# Fitting an antibody Fv to a DRBM domain-containing protein

The site on this *Rhizoctonia solani* DRBM domain-containing protein posed a problem of mixed chemistry. Methionine and isoleucine lay among acidic, basic and amide side chains, so a binder had to cover the hydrophobic groups without stranding their polar neighbours.

Target: MAFSANPNDFVMRLNNMLQAQGRLADLSWRETNTAVIGPAHGPEWTIAALINGQEYGWGTHRTKQGARHEAARMTLRNLEMIDMVDE

Starting Fv: VH: EVQLVESGGGVVQPGRSLRLSCAASGFTFSKYVMHWVRQAPGKGLEWVAVINKSGTIAYYADSVKGRFTISRDNSKSTLYLQMNNLRAEDTAVYYCARARYTDRKGSGGIGDTLDYWGQGTLVTVSS VL: QSVLTQPPSVSAAPGQKVTISCSGSSSLSGNAIISWYQQLPGTAPKLLIYDNNKRRSGIPDRFSGSKSGTSATLGITGLQTGDEADYYCGTLIPSIITFVFGGGTKLTVL

Computed backbone of the complex, before any changes:
């Protein structure tokens, strides 16, 4: 199995971090697509990363992949604020 | 024994600045997320700010955002709160508090409680 | 408007039982972690209960916590005059890194 080392792949970094902590199974995603009326239109995705059912980060983007990457980036930052690893 | 000792409180006029300190001992300070919490006389607890272990990221209550800055010096085991443009509603006892590690599953946890508190330092903002 | 709502006061006689509620707003996750703090008159708060229902080391078992959805309860049995204090629930909101407290409940032991 090959692993990507891309530092900007926030979804992969989040998955790897939670897997190393034994918490990957606690991760889930809430996805919402909202039609946006206005000059720059088309569907807009809002995706939230949930850990044990609590929202840790969210992102909004015209693509599902983009929204998920933004949510993962925010989640990684917020885990640094509140996550205290034993040791 | 874990101890947190705040200092730097006093009486100041509106618009002035004050810097609070919190001296930590009895634990490895750099391994803990730290908070400031305040309590206006006769009122409840109000969370103020939090800073990560390295001191590089901080979050603030809306009531103080842009005026207060939380910081830390891990080499001195000291937490700080710089309070600028003070207002009468900032009058309170200010506590520093240590985040508690909470393990829900596996190794690691979340600092989602405040397990040790100092005794507080009083800041009075009045004309 | 308040994320966590507590009754302003409760009272009971020594030896009796009280419960103190902490109700989360609709915006609060049902999986939120609730902690409870005791503030004796003239003193700093201290942690009583963490992770919804776990007692801090040294807290007697007559203090208990429970949680169902966004509603949490602190139970105190065998009330003593020394239990007279303000009690706060608190929780961390991880998406915005904000810690919030309930408004506090004054316990009077008659």
């Amino acid at each position: 199995m090959a692993f990507s080392a891309n530092p900007n792949d926030f979804v992969m970094r989040l998955n790897n971090m939670l897997q190393a902590q034994g918490r990957l199974a606690d991760l889930s995603w809430r996805e919402t697509n909202t039609a946006v009326i206005g000059p720059a239109h088309g569907p807009e995705w809002t995706i939230a990363a949930l850990i044990n059912g609590q929202e840790y980060g969210w992102g909004t983007h015209r693509t599902k992949q983009g929204a998920r990457h933004e949510a993962a980036r925010m989640t990684l930052r917020n885990l640094e604020m509140i996550d205290m690893v034993d040791e | 024994e874990v101890q947190l000792v705040e200092s730097g409180g006093g009486v100041v006029q509106p618009g002035r600045s004050l810097r609070l300190s919190c001296a930590a001992s009895g634990f490895t300070f750099s391994k803990y997320v730290m908070h400031w919490v305040r309590q206006a006389p006769g009122k409840g607890l109000e969370w103020v700010a939090v800073i990560n272990k390295s001191g590089t990221i901080a979050y603030y209550a809306d009531s103080v955002k842009g005026r207060f800055t939380i910081s830390r010096d891990n080499s001195k085991s000291t937490l700080y709160l710089q309070m600028n443009n003070l207002r009468a509603e900032d009058t309170a006892v200010y506590y520093c508090a240590r985040a508690r590690y909470t393990d829900r599953k596996g190794s690691g946890g979340i600092g989602d409680t405040l397990d040790y508190w100092g005794q507080g330092t009083l800041v009075t903002v009045s004309s | 408007q308040s994320v966590l709502t507590q009754p302003p006061s409760v009272s009971a006689a020594p030896g009796q039982k009280v419960t103190i509620s902490c109700s989360g707003s609709s915006s609060l996750s049902g999986n939120a972690i609730i902690s409870w703090y005791q503030q004796l008159p003239g003193t700093a708060p201290k942690l009583l209960i963490y992770d919804n229902n776990k007692r801090r080391s040294g807290i007697p078992d007559r203090f208990s916590g429970s949680k169902s959805g966004t509603s949490a309860t602190l139970g105190i049995t065998g009330l003593q005059t020394g239990d007279e204090a303000d009690y706060y629930c608190g929780t961390l909101i991880p998406s915005i890194i904000t810690f919030v407290f309930g408004g506090g409940t004054k316990l009077t032991v008659l």

All structures and binding outcomes here came from prediction, and none from laboratory measurement. Numbering is sequential along each chain. Binder residues are marked heavy or light, and unmarked residues belong to the target.

## Heavy K31N

Heavy K31, in CDR-H1, only grazed M84. Following the replacement, the complex showed essentially unchanged predicted binding. The asparagine found no lasting contact, suggesting that this peripheral position contributed little. The starting design remained the running best.

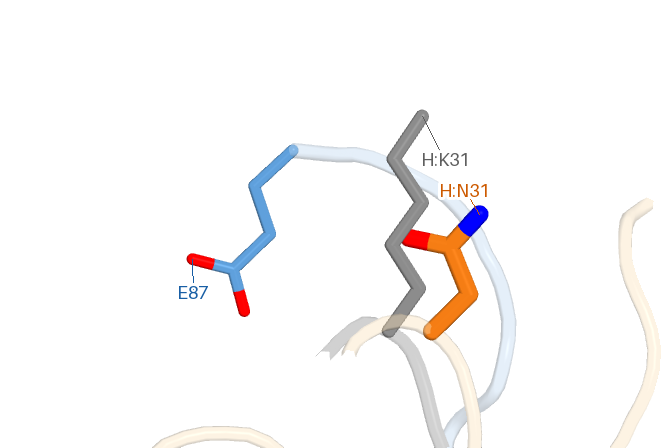
Heavy K31N near E87, with the old side chain gray, the new one orange and target residues blue. Throughout, dashed lines are the polar contacts of just the one model drawn; the text follows the consensus of the predictions, so the two can differ.

## Heavy V50M/K53V

In CDR-H2, heavy V50 packed against M81, and heavy K53 brushed D83, M84 and V85. After these replacements, the binder was predicted to bind far more loosely, and they were dropped. No reliable pose emerged. Crowding by methionine or loss of a positive charge near D83 could have been responsible.

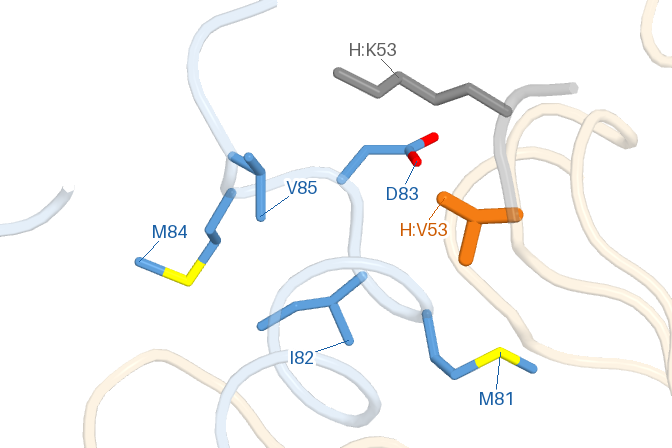
Heavy K53V beside the target stretch from M81 to V85.

## Heavy Y59L and light I33L

Heavy Y59 hydrogen-bonded to R77 and N78 and lay against M81, while light I33 skimmed Q54. The variant, modelled with the target, seemed a much weaker binder and was set aside. Its placement was uncertain. Leucine may have suited the polar surroundings of heavy 59 poorly, but neither replacement was tested alone.

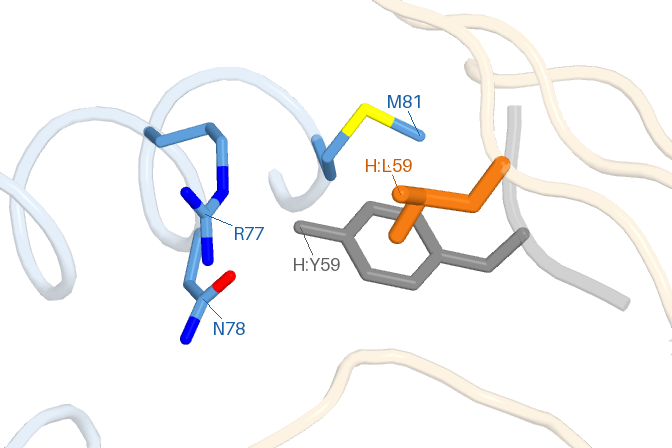
Heavy Y59L with R77, N78 and M81.

## Heavy G109H and light P94I

Heavy G109 had no stable contact. Light P94 rested on Q54 and Y56, its backbone bonding to N78. With both replacements applied, predicted binding stayed flat, and neither was kept. The histidine made a backbone-to-backbone hydrogen bond with M84, and the isoleucine extended the packing to I82. Lost bonds to N78 and between heavy N52 and E80 may have offset these gains.

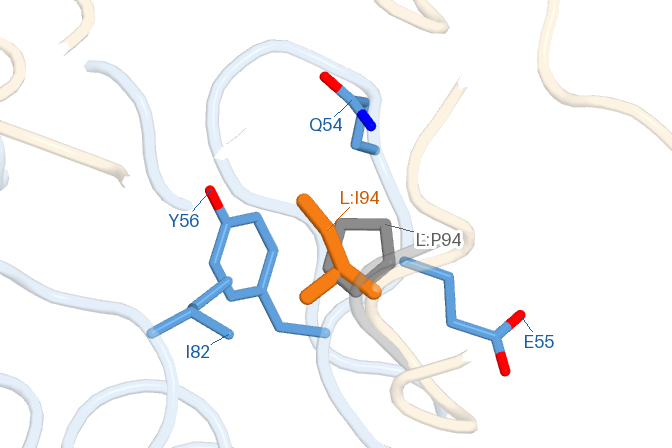
Light P94I with Q54, E55, Y56 and I82.

## Heavy I57D/I110M

Heavy I57 lay across R77 and M81, and heavy I110 against I82. Following these replacements, the complex showed about the same computed binding, so the running best stood. Aspartate still touched M81 but formed no salt bridge with R77. Methionine packed on Y56 instead of I82, and heavy R104 reached V85, apparently an even exchange overall.

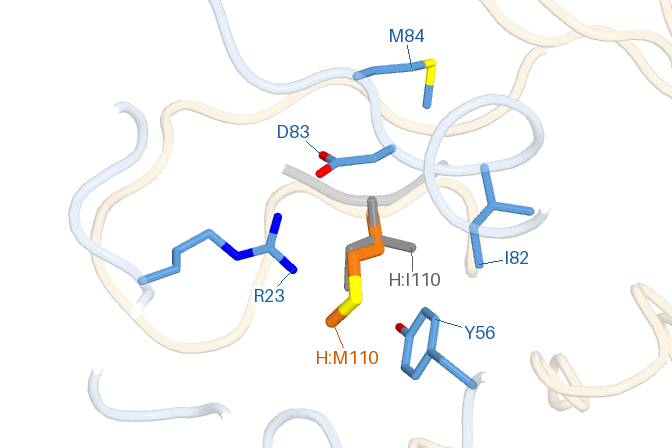
Heavy I110M with R23, Y56, I82, D83 and M84.

## Heavy I57E and light I97V

Heavy I57 covered R77 and M81, while light I97 in CDR-L3 met N78, M81 and I82. After these replacements, the binder was expected to bind far more loosely, and the pair was discarded. The model could not place it with confidence. Glutamate, longer than aspartate, might have brought its charge too near E80, though this variant could not separate the two changes.

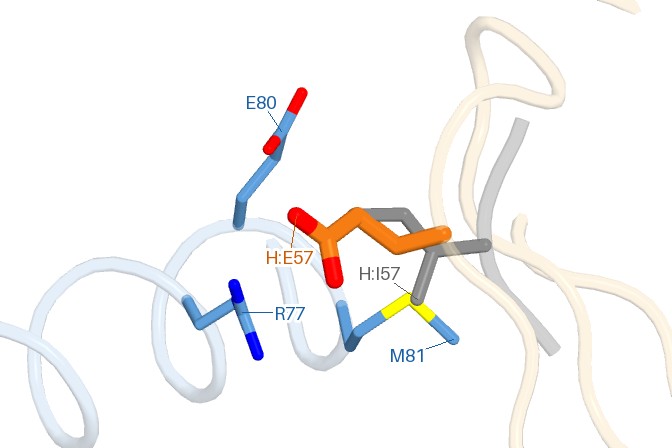
Heavy I57E with R77, E80 and M81.

## Heavy Y59W and light I97N

Both original residues touched N78 and M81, with heavy Y59 also bonding to R77 and light I97 reaching I82. The modelled variant appeared a far weaker binder and was not retained. With no dependable pose, the cause stayed open: tryptophan added bulk, while asparagine put a polar amide beside two hydrophobic side chains.

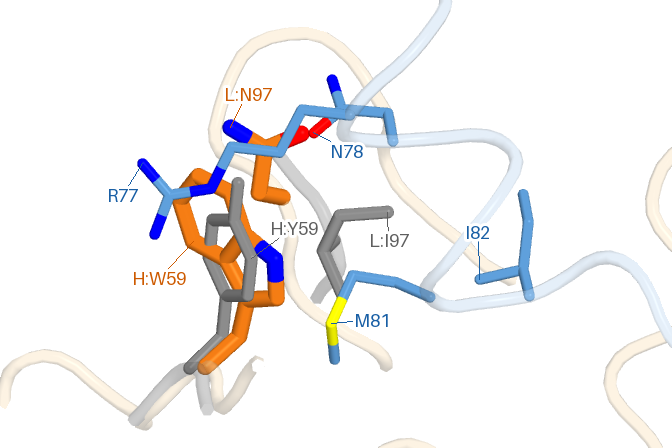
Light I97N and heavy Y59W, laid onto the earlier design's pose, with R77, N78, M81 and I82.

## Heavy T56Y and light S95T

Heavy T56 lightly touched E80. Light S95 paired backbones with E55, packed on E55 and Y56, and bonded through its backbone to N78. With these replacements applied, predicted binding fell steeply, leaving the running best unchanged. No convincing pose was found. Threonine's extra methyl might have disturbed the close backbone pairing, or the tyrosine might not have fitted.

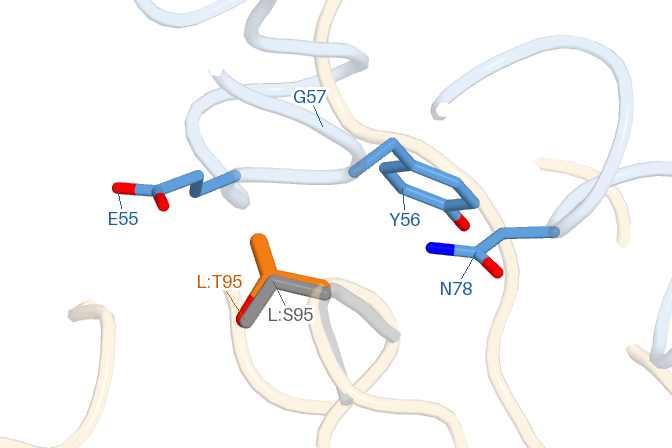
Light S95T, laid onto the earlier design's pose, with E55, Y56, G57 and N78.

## Heavy N52V/S107N

Heavy N52 hydrogen-bonded to E80 and packed on M81, whereas heavy S107 had no regular partner. Following the replacements, the complex showed severely impaired predicted binding, and both were dropped. The pose was unresolved. Valine could not make the side-chain bond to E80, but that alone did not establish the cause.

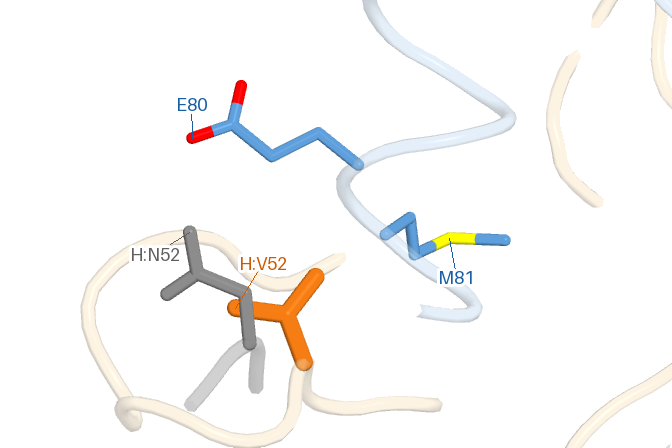
Heavy N52V with E80 and M81.

## Light I97V

Light I97, which contacted N78, M81 and I82, was this time shortened on its own. After the replacement, the binder was predicted to bind tighter, and it became the running best. Valine kept N78 and M81 but released I82. Heavy V33 gained packing on M81, while heavy Y32 left M84. The smaller hydrophobic side chain may have let M81 settle better between the chains. The earlier loss with heavy I57E thus pointed to the glutamate or the combination.

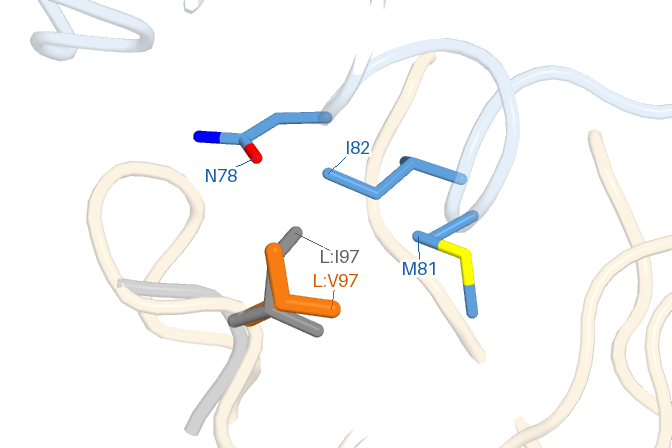
Light I97V with N78, M81 and I82.

## Heavy A99G

Heavy A99, at the base of CDR-H3, made only glancing contact with M84. The variant, modelled in complex, seemed a weaker binder and was not kept. Glycine grazed M84 too, so the contacts offered no explanation. Removing the methyl may have loosened the loop or left a gap.

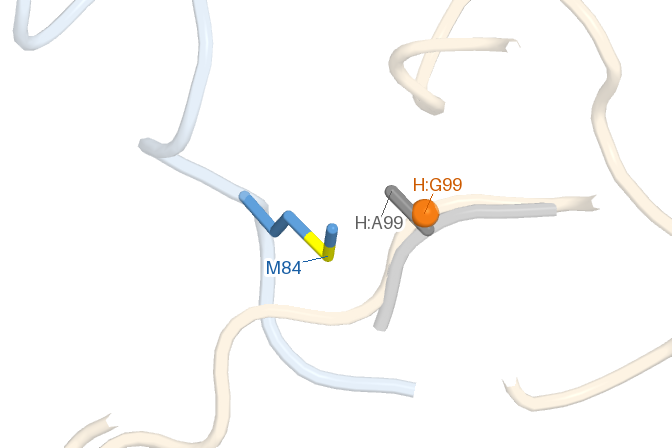
Heavy A99G with M84.

## Heavy A99L/Y101P

Heavy A99 brushed M84, and heavy Y101, which had initially packed there, had no steady contact in the running best. With both replacements applied, predicted binding rose sharply, making this the new running best.

The pose shifted. Leucine packed on I82, and proline skimmed D83. Heavy K53 gained a salt bridge with D83, and heavy T102 bonded to the I82 backbone, while heavy V33 left M84 and light L92 left I82. Leucine plausibly filled hydrophobic space as proline constrained the loop, though their contributions were not separated.

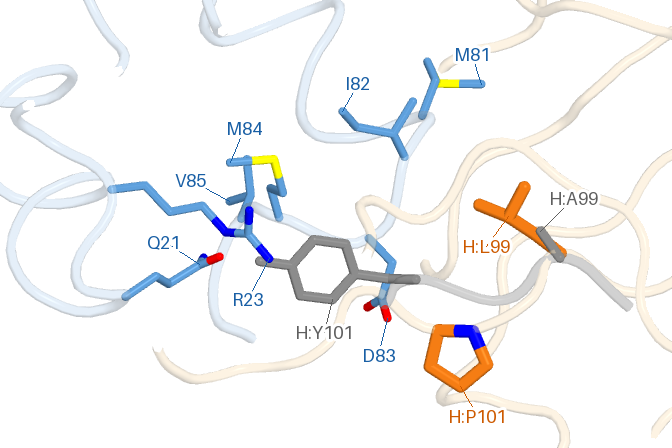
Heavy A99L/Y101P with Q21, R23 and the stretch from M81 to V85.

## Heavy I57L/D112L

Heavy I57 still rested on R77 and M81, and heavy D112 had no persistent contact. Following the replacements, the complex showed little change in computed binding, and the running best stood. Heavy L57 preserved the old packing, and heavy L112 and light L92 both met I82. However, heavy R104 lost its salt bridge and hydrogen bond to D83, perhaps cancelling the added burial.

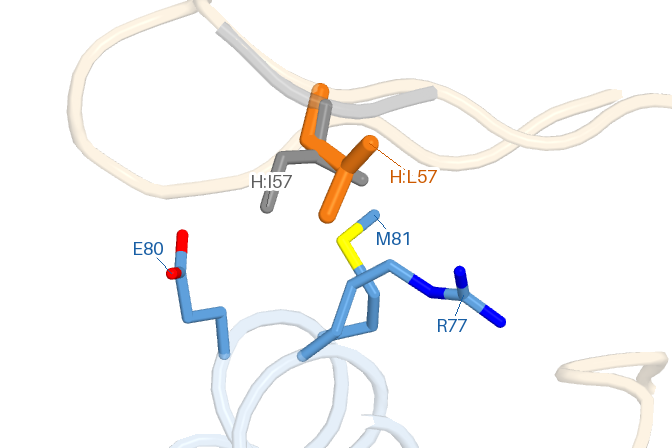
Heavy I57L with R77, E80 and M81.

## Heavy N52V/Y59N

Heavy N52 bonded to E80, heavy Y59 bonded to R77 and N78, and both packed on M81. After these replacements, the binder was expected to bind tighter and became the running best.

Valine packed on E80 and M81, while asparagine only brushed M81. Light S29 gained Q54 and light L92 regained I82. Heavy V50 left M81, heavy I110 left I82, and light P94 lost its backbone bond to N78. The original CDR-H2 hydrogen bonds were evidently dispensable here, perhaps because smaller residues allowed the Fv to reseat. Heavy N52V had fared very differently earlier, with another partner replacement and before the pose shifted.

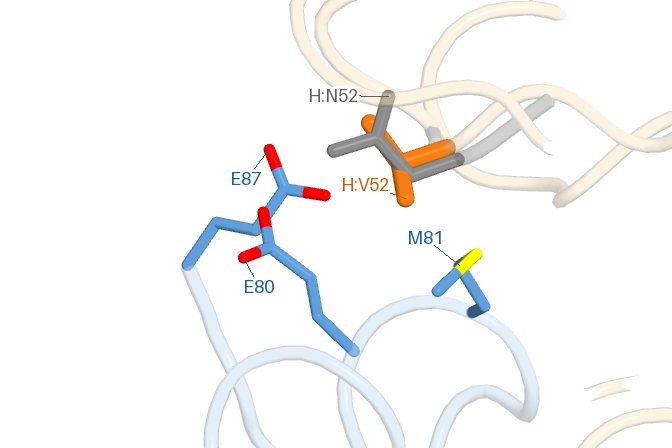
Heavy N52V with E80, M81 and E87.

## Heavy A58Q/N59A

Heavy A58 grazed R77 and M81, and heavy N59 grazed M81. The modelled variant appeared a much weaker binder and was dropped. Both new residues still brushed M81, and light S29 gained a bond to the G53 backbone. These small differences did not account for the loss.

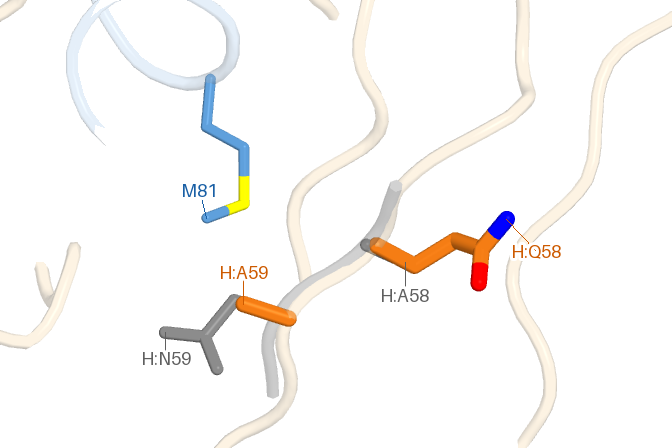
Heavy A58Q/N59A with M81.

## The resulting design

The best design combined heavy N52V/Y59N/A99L/Y101P with light I97V. It had a confidently modelled interface and was predicted to bind far better than the starting Fv.

Final Fv: VH: EVQLVESGGGVVQPGRSLRLSCAASGFTFSKYVMHWVRQAPGKGLEWVAVIVKSGTIANYADSVKGRFTISRDNSKSTLYLQMNNLRAEDTAVYYCARLRPTDRKGSGGIGDTLDYWGQGTLVTVSS VL: QSVLTQPPSVSAAPGQKVTISCSGSSSLSGNAIISWYQQLPGTAPKLLIYDNNKRRSGIPDRFSGSKSGTSATLGITGLQTGDEADYYCGTLIPSIVTFVFGGGTKLTVL

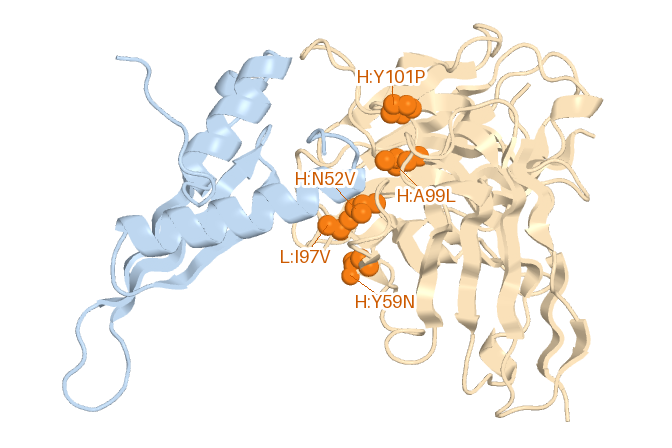
The whole final complex, with the target pale blue, the binder pale orange and side chains that differ from the start as orange spheres.

## What this target wanted

The predictions favored aliphatic side chains around the helical M81 and I82. Heavy V33, V52 and I57 and light V97 surrounded M81, while heavy L99 and light L92 covered I82. Size mattered: valine outperformed isoleucine at light 97, and glycine did worse than alanine at heavy 99.

The acidic tail drew positive charges and hydrogen-bond donors. Heavy K53 and R104 formed salt bridges with D83, heavy R104 also paired with D86, and heavy S54 bonded to E87. In CDR-H3, which carried proline at heavy 101, heavy T102 bonded to the I82 and D83 backbones, and the loop's own backbone reached Q21 and R23. Along the target strand, light P94 covered Q54 and Y56, and light S95 paired backbones with E55.

The predictions argued for caution with added bulk at heavy 50, 56, 58 and 59 or light 95, glutamate at heavy 57, a polar residue at light 97, and removal of heavy K53 or N59. Each of these came from a paired replacement, so none was established alone. Extra hydrophobic contacts brought no predicted gain in variants that also lost polar bonds to D83 or to both E80 and N78.